# Changing a minibinder against a Pseudomonas Knr4/Smi1-like protein

The target was a Knr4/Smi1-like domain-containing protein from Pseudomonas, possibly just one domain of it. The site combined strands and loops, with hydrophobic side chains among polar and charged ones. Every structure and binding outcome described here was computed rather than measured.

Target sequence: MVKIIMATLINKEQQLTDIDIDSFEKLFVNKIPTSFKTHYKANNGGTPSESDMEKGLWGLPICGFYSIKYGKLKIENTITDIEFIDPEEKKYGTWAEYEFLPFAYDSGGNPIFLSLREEDYGHIYLYAPDGKNIFSISDDFEDFLKRLYQPQLSE

Starting binder, 67 residues: MSIAEQFRKHGKAEKMIEFLEEVEKNPEIDKKAALLIKEFAEAPEKEKERIMWMAYSAYQEYKKRNR

Predicted starting complex, target first:
């Protein structure tokens, strides 16, 4: 018997068109991974529900996704904040113009971001300014989603 | 190599490391963190940074409830 464990994002913003995503992509130094665009077409922003969190349905401790174009917590507004958060940048390079795509945040409000740099294209990190820590989370966005939708406690 | 030594090798903050050392001695301090310590010890190298972030998240939650 297959047990269905479903986790869904709530409080999503208005759905994006292909034109919206294309315009957003033009902000960045490189193409955005297809898996990212596919996710955001279905889920513009959104947060884990408290019920799903209590049930252990989310495999990563995120508090939400930033939205695109619509909403108060937009990626477009967050990029500038990442550009000025330094001091571990020497380890991971400089926070250069539109090379990093912040898309989610954890319980401390710390940005989770995707690299669009050639050397680590698609790789996902968290930056925690308190203690000046950068954490390598995932090889790409598809893997990030797989981990996120995996229950915290597996059989 | 100890968990503390591994976290320091990865450049992680001392206060998080101190918290995890206390949880190692007494898992009742934070059961989620205790499970993450065990997962970290068994994990392949490529998985260790993600588990460190999950431990950092547990540390942040511990700080909030013990302010």
């Amino acid at each position: 018997m297959v047990k269905i464990i479903m986790a869904t994002l709530i409080n999503k913003e208005q759905q994006l068109t292909d034109i919206d995503i294309d315009s957003f992509e033009k902000l960045f130094v490189n193409k955005i991974p297809t898996s990212f665009k596919t996710h955001y077409k279905a889920n513009n922003g959104g947060t884990p529900s408290e019920s799903d969190m209590e049930k252990g349905l989310w495999g990563l401790p995120i508090c939400g996704f930033y939205s695109i174009k619509y909403g108060k917590l937009k990626i477009e507004n967050t990029i500038t904040d990442i550009e000025f958060i330094d001091p571990e940048e020497k380890k991971y390079g400089t926070w250069a113009e539109y090379e990093f795509l912040p898309f989610a945040y954890d319980s401390g409000g710390n940005p989770i971001f995707l690299s669009l740099r050639e050397e680590d294209y698609g790789h996902i990190y968290l930056y925690a300014p308190d203690g000046k820590n950068i954490f390598s989370i995932s090889d790409d966005f598809e893997d990030f989603l797989k981990r996120l939708y995996q229950p915290q406690l597996s059989e | 190599m100890s968990i503390a030594e591994q976290f320091r090798k990865h450049g992680k903050a001392e206060k998080m490391i101190e918290f995890l050392e206390e949880v190692e001695k007494n898992p009742e301090i934070d059961k989620k963190a205790a499970l993450l310590i065990k997962e970290f010890a068994e994990a392949p190298e490529k998985e260790k940074e993600r588990i460190m972030w999950m431990a950092y998240s547990a540390y942040q939650e511990y700080k909030k409830r013990n302010r």

Each round changed the template, meaning the best binder so far, and was judged against it.

## Round 1

The first change was tryptophan 53 to glutamate, in the binder's fourth helix. Trp53 had packed against target Leu60, Pro61, Ile112, Leu126, Phe135 and Ile137 and hydrogen-bonded to Asp106. Predicted binding was far weaker, and no reliable complex emerged. A small, charged side chain probably could not cover this hydrophobic patch.

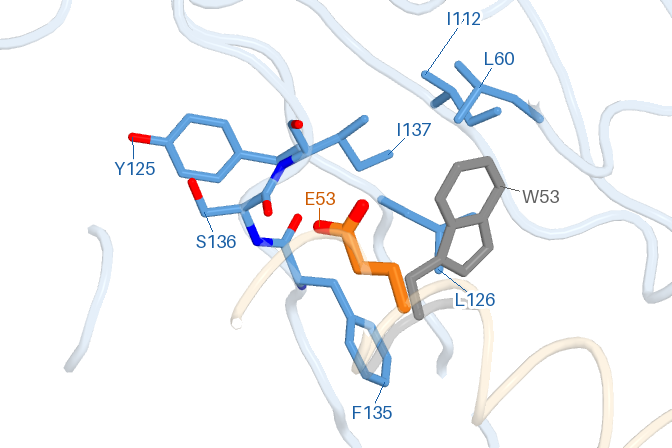
Tryptophan 53 to glutamate, overlaid on the template's pose near target Leu60, Leu126 and Phe135, with the old side chain gray, the new orange and target residues blue. Dashes in these pictures mark polar contacts in a single prediction; only those that persist from model to model count as bonds in the text.

## Round 2

Alanine 13, a binder loop residue with no consistent target contact, was changed to serine. The variant was predicted to bind better and became the template. Ser13 only grazed target Asn133, so a small hydroxyl may have suited this polar edge, though the contact explained little.

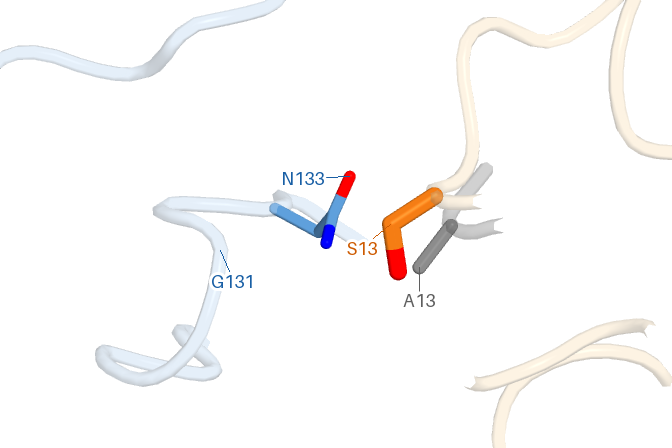
Alanine 13 to serine, beside target Gly131 and Asn133.

## Round 3

This round combined glutamate 47 to lysine and glutamate 49 to lysine, both in helix 4. Glu47 had formed a salt bridge with target Arg147. Glu49 had formed one with target Lys91 and hydrogen-bonded to Tyr92 and the Ser136 backbone. Predicted affinity decreased sharply, leaving no dependable pose. Both lysines would have faced positive charges, but their effects could not be separated.

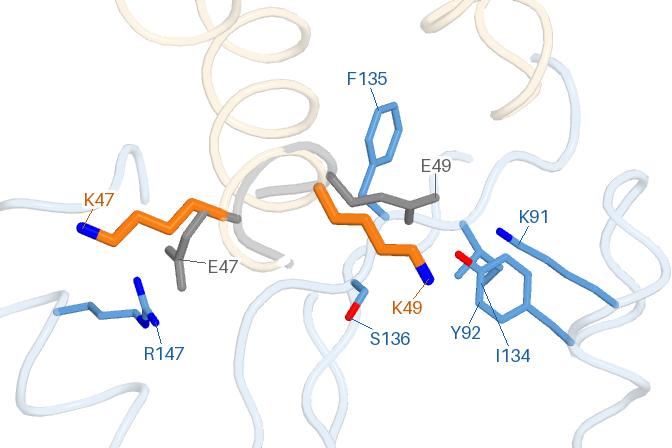
Glutamates 47 and 49 to lysine, overlaid on the template's pose near target Lys91, Ser136 and Arg147.

## Round 4

Methionine 54 to arginine came with glutamine 60 to glutamate. In helix 4, Met54 had rested on target Pro61, while Gln60 had brushed Asp106, Ser107, Gly108 and Asn110. The pair was predicted to be very harmful, and the binder's placement became uncertain. Either a charge against the proline or an acid near Asp106 could have been responsible.

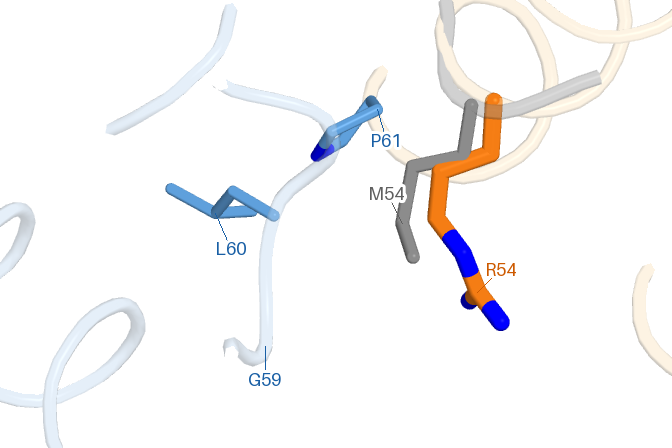
Methionine 54 to arginine, with target Gly59, Leu60 and Pro61.

## Round 5

Glutamate 47 to lysine returned, alongside arginine 50 to methionine. Glu47 had paired with target Arg147. Arg50 had packed against target Leu60, Ile137 and, despite their like charges, Arg147, and had made a backbone-to-backbone hydrogen bond with Ser136. The variant was predicted to bind much worse, with no trustworthy pose. Lys47 may have repelled Arg147, but Met50 could also have contributed.

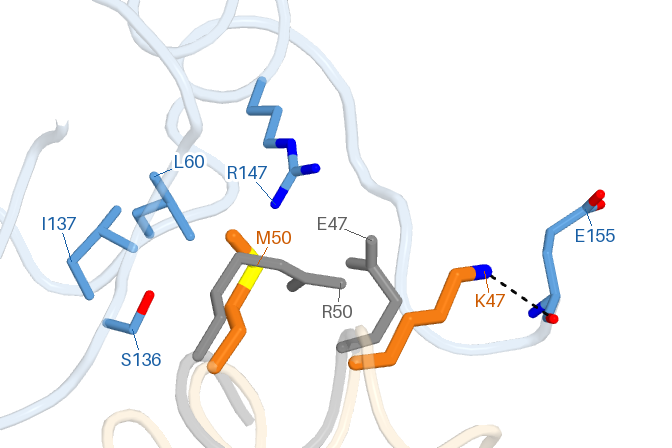
Arginine 50 to methionine and glutamate 47 to lysine, near target Leu60, Ile137 and Arg147.

## Round 6

The changes were aspartate 30 to alanine and lysine 64 to leucine. Asp30, in helix 3, had made no lasting target contact, while Lys64, in helix 4, had hydrogen-bonded to the backbone of target Ser107. Predicted binding was stronger, and both changes entered the template.

Ala30 still made no contact, and Leu64 only skimmed Ser107. Elsewhere, binder Ser13 gained a hydrogen bond to target Asn133 and binder Lys15 a salt bridge with Asp130, while binder Tyr56 left Ala128. The benefit may have been indirect and could not be assigned to either change.

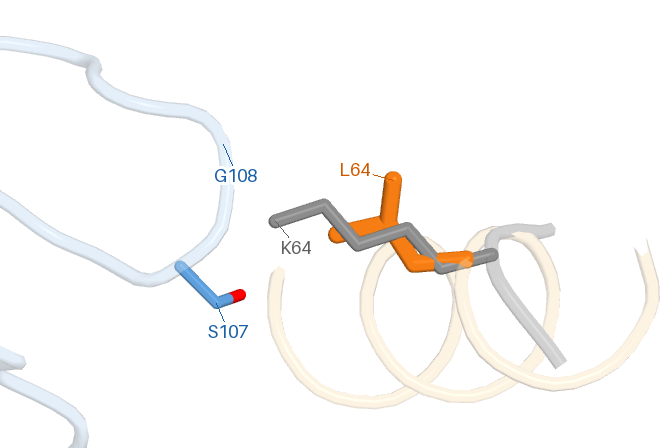
Lysine 64 to leucine, beside target Ser107 and Gly108.

## Round 7

Glutamate 49 to arginine replaced a residue that had hydrogen-bonded to target Tyr92 and the Ser136 backbone. Predicted affinity decreased steeply, and no convincing complex formed. Arginine's side chain donates hydrogen bonds, so it probably could not take over the carboxylate's role as an acceptor.

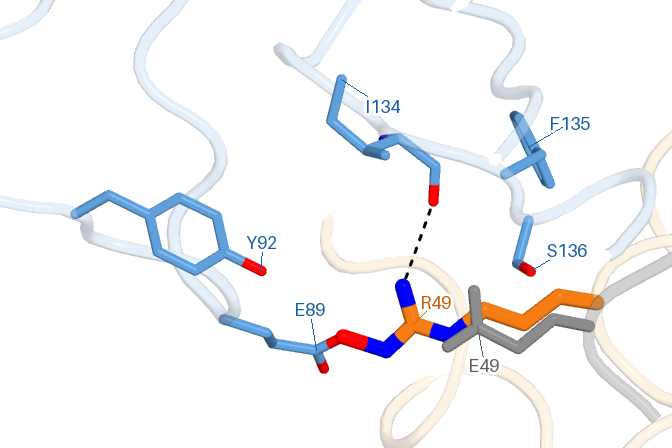
Glutamate 49 to arginine, near target Glu89, Tyr92 and Ser136.

## Round 8

Next came glutamate 49 to tyrosine, at the same contact with target Tyr92 and Ser136. This change was predicted to be very harmful, again without a credible pose. Because tyrosine is neutral, added positive charge could not be the whole explanation at this position. A compact hydrogen-bond acceptor seemed to matter.

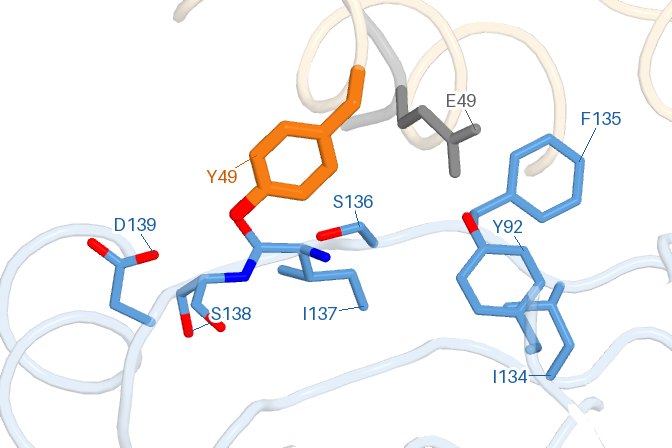
Glutamate 49 to tyrosine, overlaid on the template's pose near target Tyr92, Phe135 and Ser136.

## Round 9

Tryptophan 53 to phenylalanine altered the residue that had covered the target's hydrophobic patch and hydrogen-bonded to Asp106. The variant was predicted to bind far worse.

Phe53 kept target Pro61, Leu126, Phe135 and Ile137 but lost Leu60, Ile112 and Asp106. Binder Tyr56 gained packing nearby, while binder Ser13 and Lys15 lost their polar bonds. An aromatic ring was evidently not enough, probably because phenylalanine lacks tryptophan's reach and its ring NH donor.

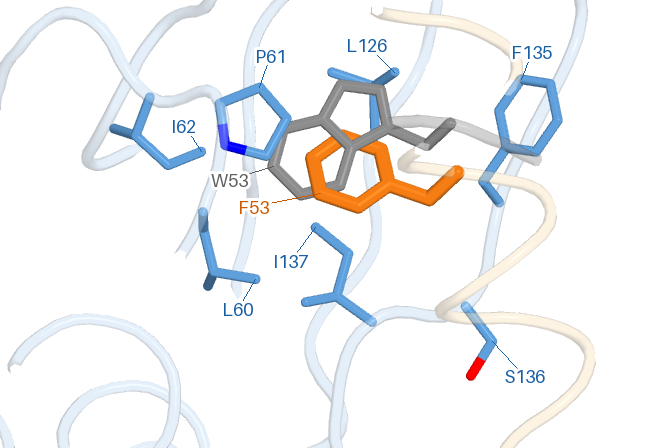
Tryptophan 53 to phenylalanine, among target Leu60, Pro61, Leu126, Phe135 and Ile137.

## Round 10

Alanine 55, in helix 4 and without regular target contact, was changed to leucine. Predicted affinity increased, and this variant became the template.

Leu55 made no target contact either. However, binder Phe7 now packed on target Phe135, and binder Ser13 and Lys15 engaged Gly131, although binder Glu49 lost its bond to Tyr92. The larger side chain may have adjusted packing within the binder, repositioning its N-terminal portion.

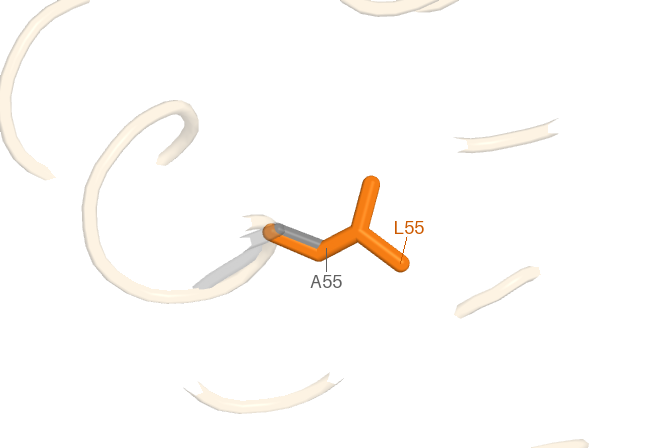
Alanine 55 to leucine, with no target residue near enough to be drawn.

## Round 11

Phenylalanine 7 to tryptophan, in helix 1, was paired with glutamate 61 to tryptophan, in helix 4. Phe7 had packed on target Phe135, and Glu61 on target Ser107. Predicted binding was much weaker. Each tryptophan only grazed the old partner, although binder Glu49 gained a salt bridge with target Lys91. One or both rings may have been too bulky to settle.

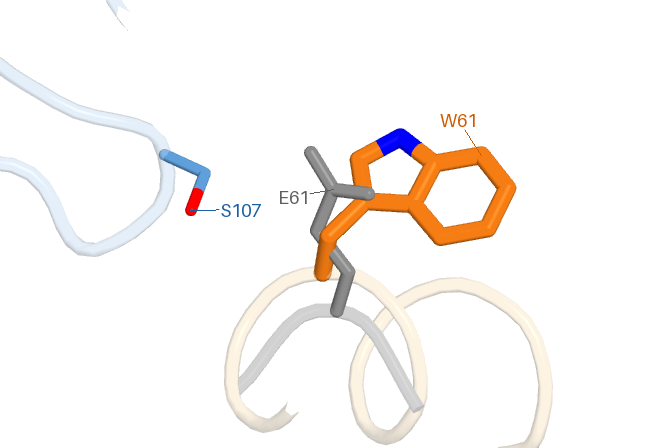
Glutamate 61 to tryptophan, beside target Ser107.

## Round 12

This round joined glycine 11 to arginine with tryptophan 53 to lysine. Gly11, in a loop, had lightly touched target Glu89, while Trp53 had filled the hydrophobic patch. Predicted affinity decreased greatly, and the pose was unreliable. Given rounds 1 and 9, losing tryptophan was probably sufficient, which left the effect of Arg11 unknown.

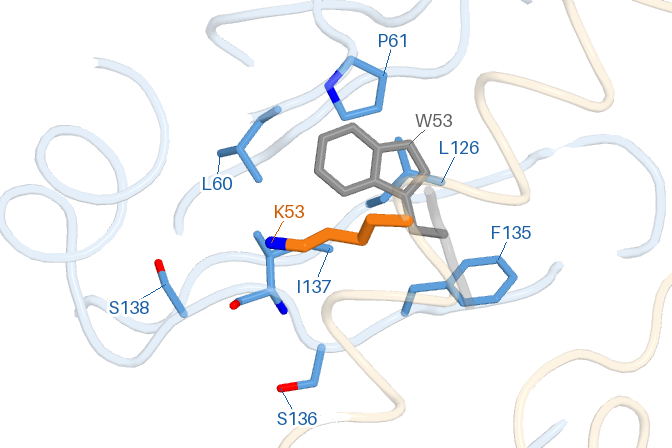
Tryptophan 53 to lysine, overlaid on the template's pose near target Pro61, Leu126 and Phe135.

## Round 13

Serine 13 to aspartate was combined with methionine 16 to phenylalanine. Ser13 had hydrogen-bonded to target Asn133 and the Gly131 backbone, and Met16, in helix 2, had packed on Asn133 and Phe135. The variant was predicted to bind much worse.

Asp13 kept only packing on Gly131, and Phe16 only on Phe135. Binder Lys15 also lost target Asp130, and binder Phe7 lost Phe135. An acid near Asp130, a rigid ring, or both may have disturbed this edge.

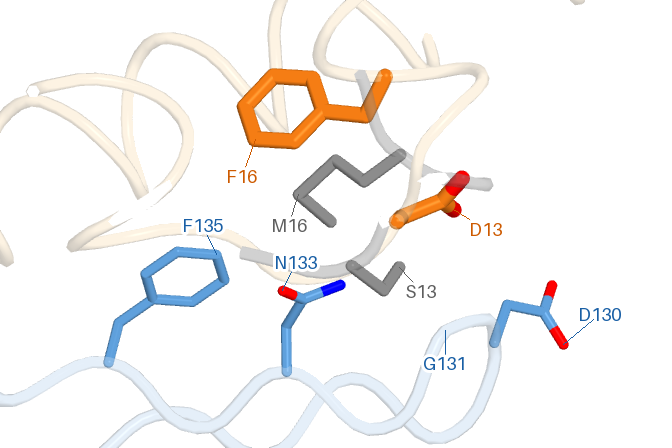
Serine 13 to aspartate and methionine 16 to phenylalanine, with the old binder overlaid on the new pose near target Asp130, Gly131, Asn133 and Phe135.

## Round 14

The single change was lysine 12 to leucine, in the binder's first loop. Lys12 had formed a salt bridge with target Glu89, hydrogen-bonded to the Ile134 backbone and packed on Phe135. Predicted binding was far weaker.

Leu12 retained only the packing. Binder His10 took over the Ile134 bond, but binder Phe7 and Ser13 lost their contacts with target Phe135 and Gly131, respectively. Lysine probably suited this spot by combining a hydrocarbon stem with a charged tip.

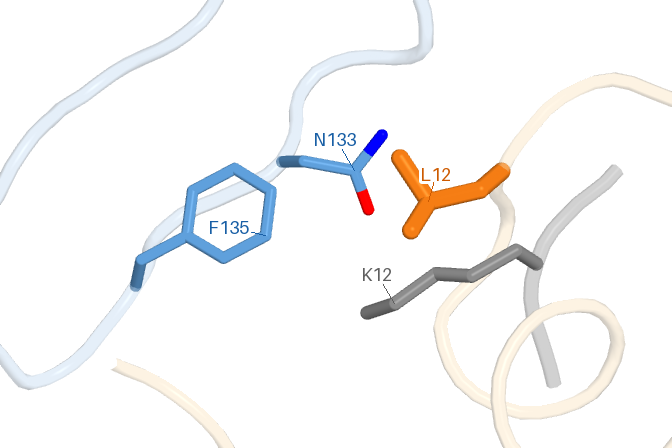
Lysine 12 to leucine, with the old binder overlaid on the new pose near target Asn133 and Phe135.

## Round 15

Glutamate 49 to lysine accompanied tyrosine 56 to histidine. Glu49 had bonded to the backbone of target Ser136, close to the like-charged Glu89, and Tyr56, in helix 4, had packed on target Ala128. The pair was predicted to be very harmful and gave no reliable pose. Losing Glu49 was the likelier cause, considering rounds 7 and 8, but His56 was never tested alone.

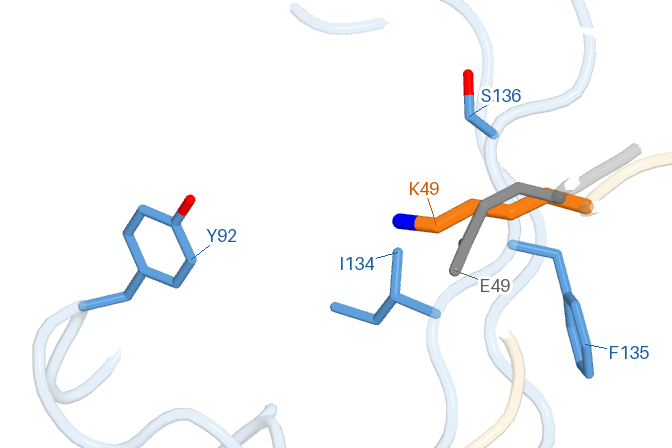
Glutamate 49 to lysine, near target Tyr92, Ile134 and Ser136.

## Round 16

Glutamate 47 to aspartate shortened the side chain that had paired with target Arg147. The change was predicted to be harmless, with no clear gain, so the template kept glutamate. Asp47 preserved the salt bridge, although binder Lys46 now lay close to Arg147. Charge seemed to matter more than length here.

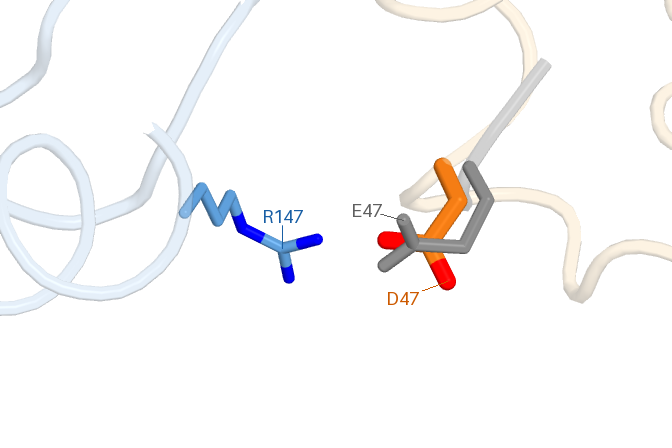
Glutamate 47 to aspartate, beside target Arg147.

## Round 17

Lysine 12 to leucine was tried with methionine 54 to glutamine. Lys12 had engaged target Glu89, Ile134 and Phe135, and Met54 had lain against target Pro61. Predicted affinity decreased substantially.

Gln54 kept Pro61 and added a hydrogen bond to the backbone of target Gly59. Leu12 packed on Asn133 and Phe135 but lacked lysine's polar bonds, and neighboring contacts shifted much as in round 14. Leu12 probably accounted for the loss, and Gln54 did not rescue it.

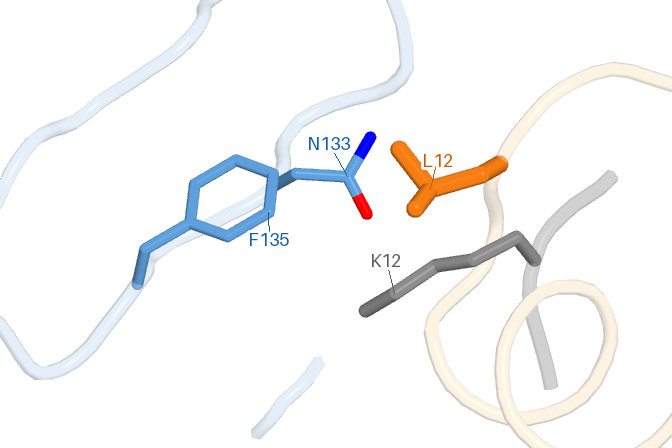
Lysine 12 to leucine, with the old binder overlaid on the new pose near target Asn133 and Phe135.

## The final design

The best design was the template from round 10. It carried alanine 13 to serine, aspartate 30 to alanine, lysine 64 to leucine and alanine 55 to leucine. It was predicted to bind far better than the starting binder, with a confidently modelled interface.

Final sequence: MSIAEQFRKHGKSEKMIEFLEEVEKNPEIAKKAALLIKEFAEAPEKEKERIMWMLYSAYQEYKLRNR

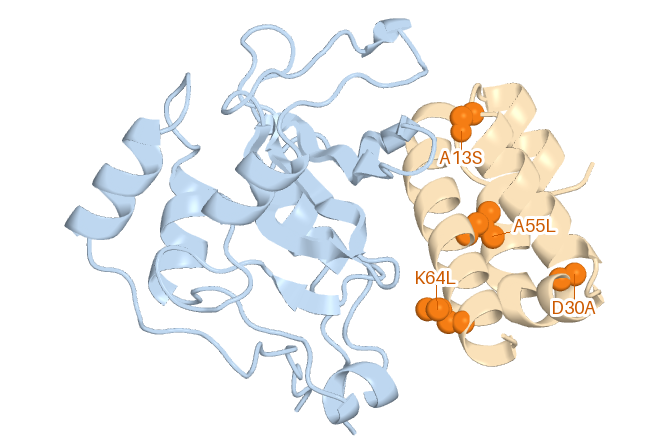
The whole final complex, with the target pale blue, the binder pale orange and side chains differing from the start as orange spheres.

## What this target wanted from a binder

The predictions favored tryptophan at binder position 53, spanning the target's hydrophobic patch and bonding to Asp106. Around it, binder Phe7, Met16 and Met52 packed on target Phe135, Arg50 on Leu60 and Ile137, and Met54 on Pro61.

At the polar edges, they favored glutamate at binder position 49 for the Ser136 backbone, lysine at 12 for Glu89 and Ile134, and serine at 13 for Gly131 and Asn133. Either acid served at 47, opposite target Arg147, while binder Lys15 paired with Asp130. Leucine at 55 was predicted to be helpful without touching the target, as was Ala30 together with Leu64.

The predictions argued against a smaller or charged residue at binder position 53, a basic or aromatic one at 49, and leucine at 12. Lysine at 47, new charges at 54 and 60, aspartate at 13, and larger rings at 7, 16 and 61 also warranted caution, though each was tested only in combination.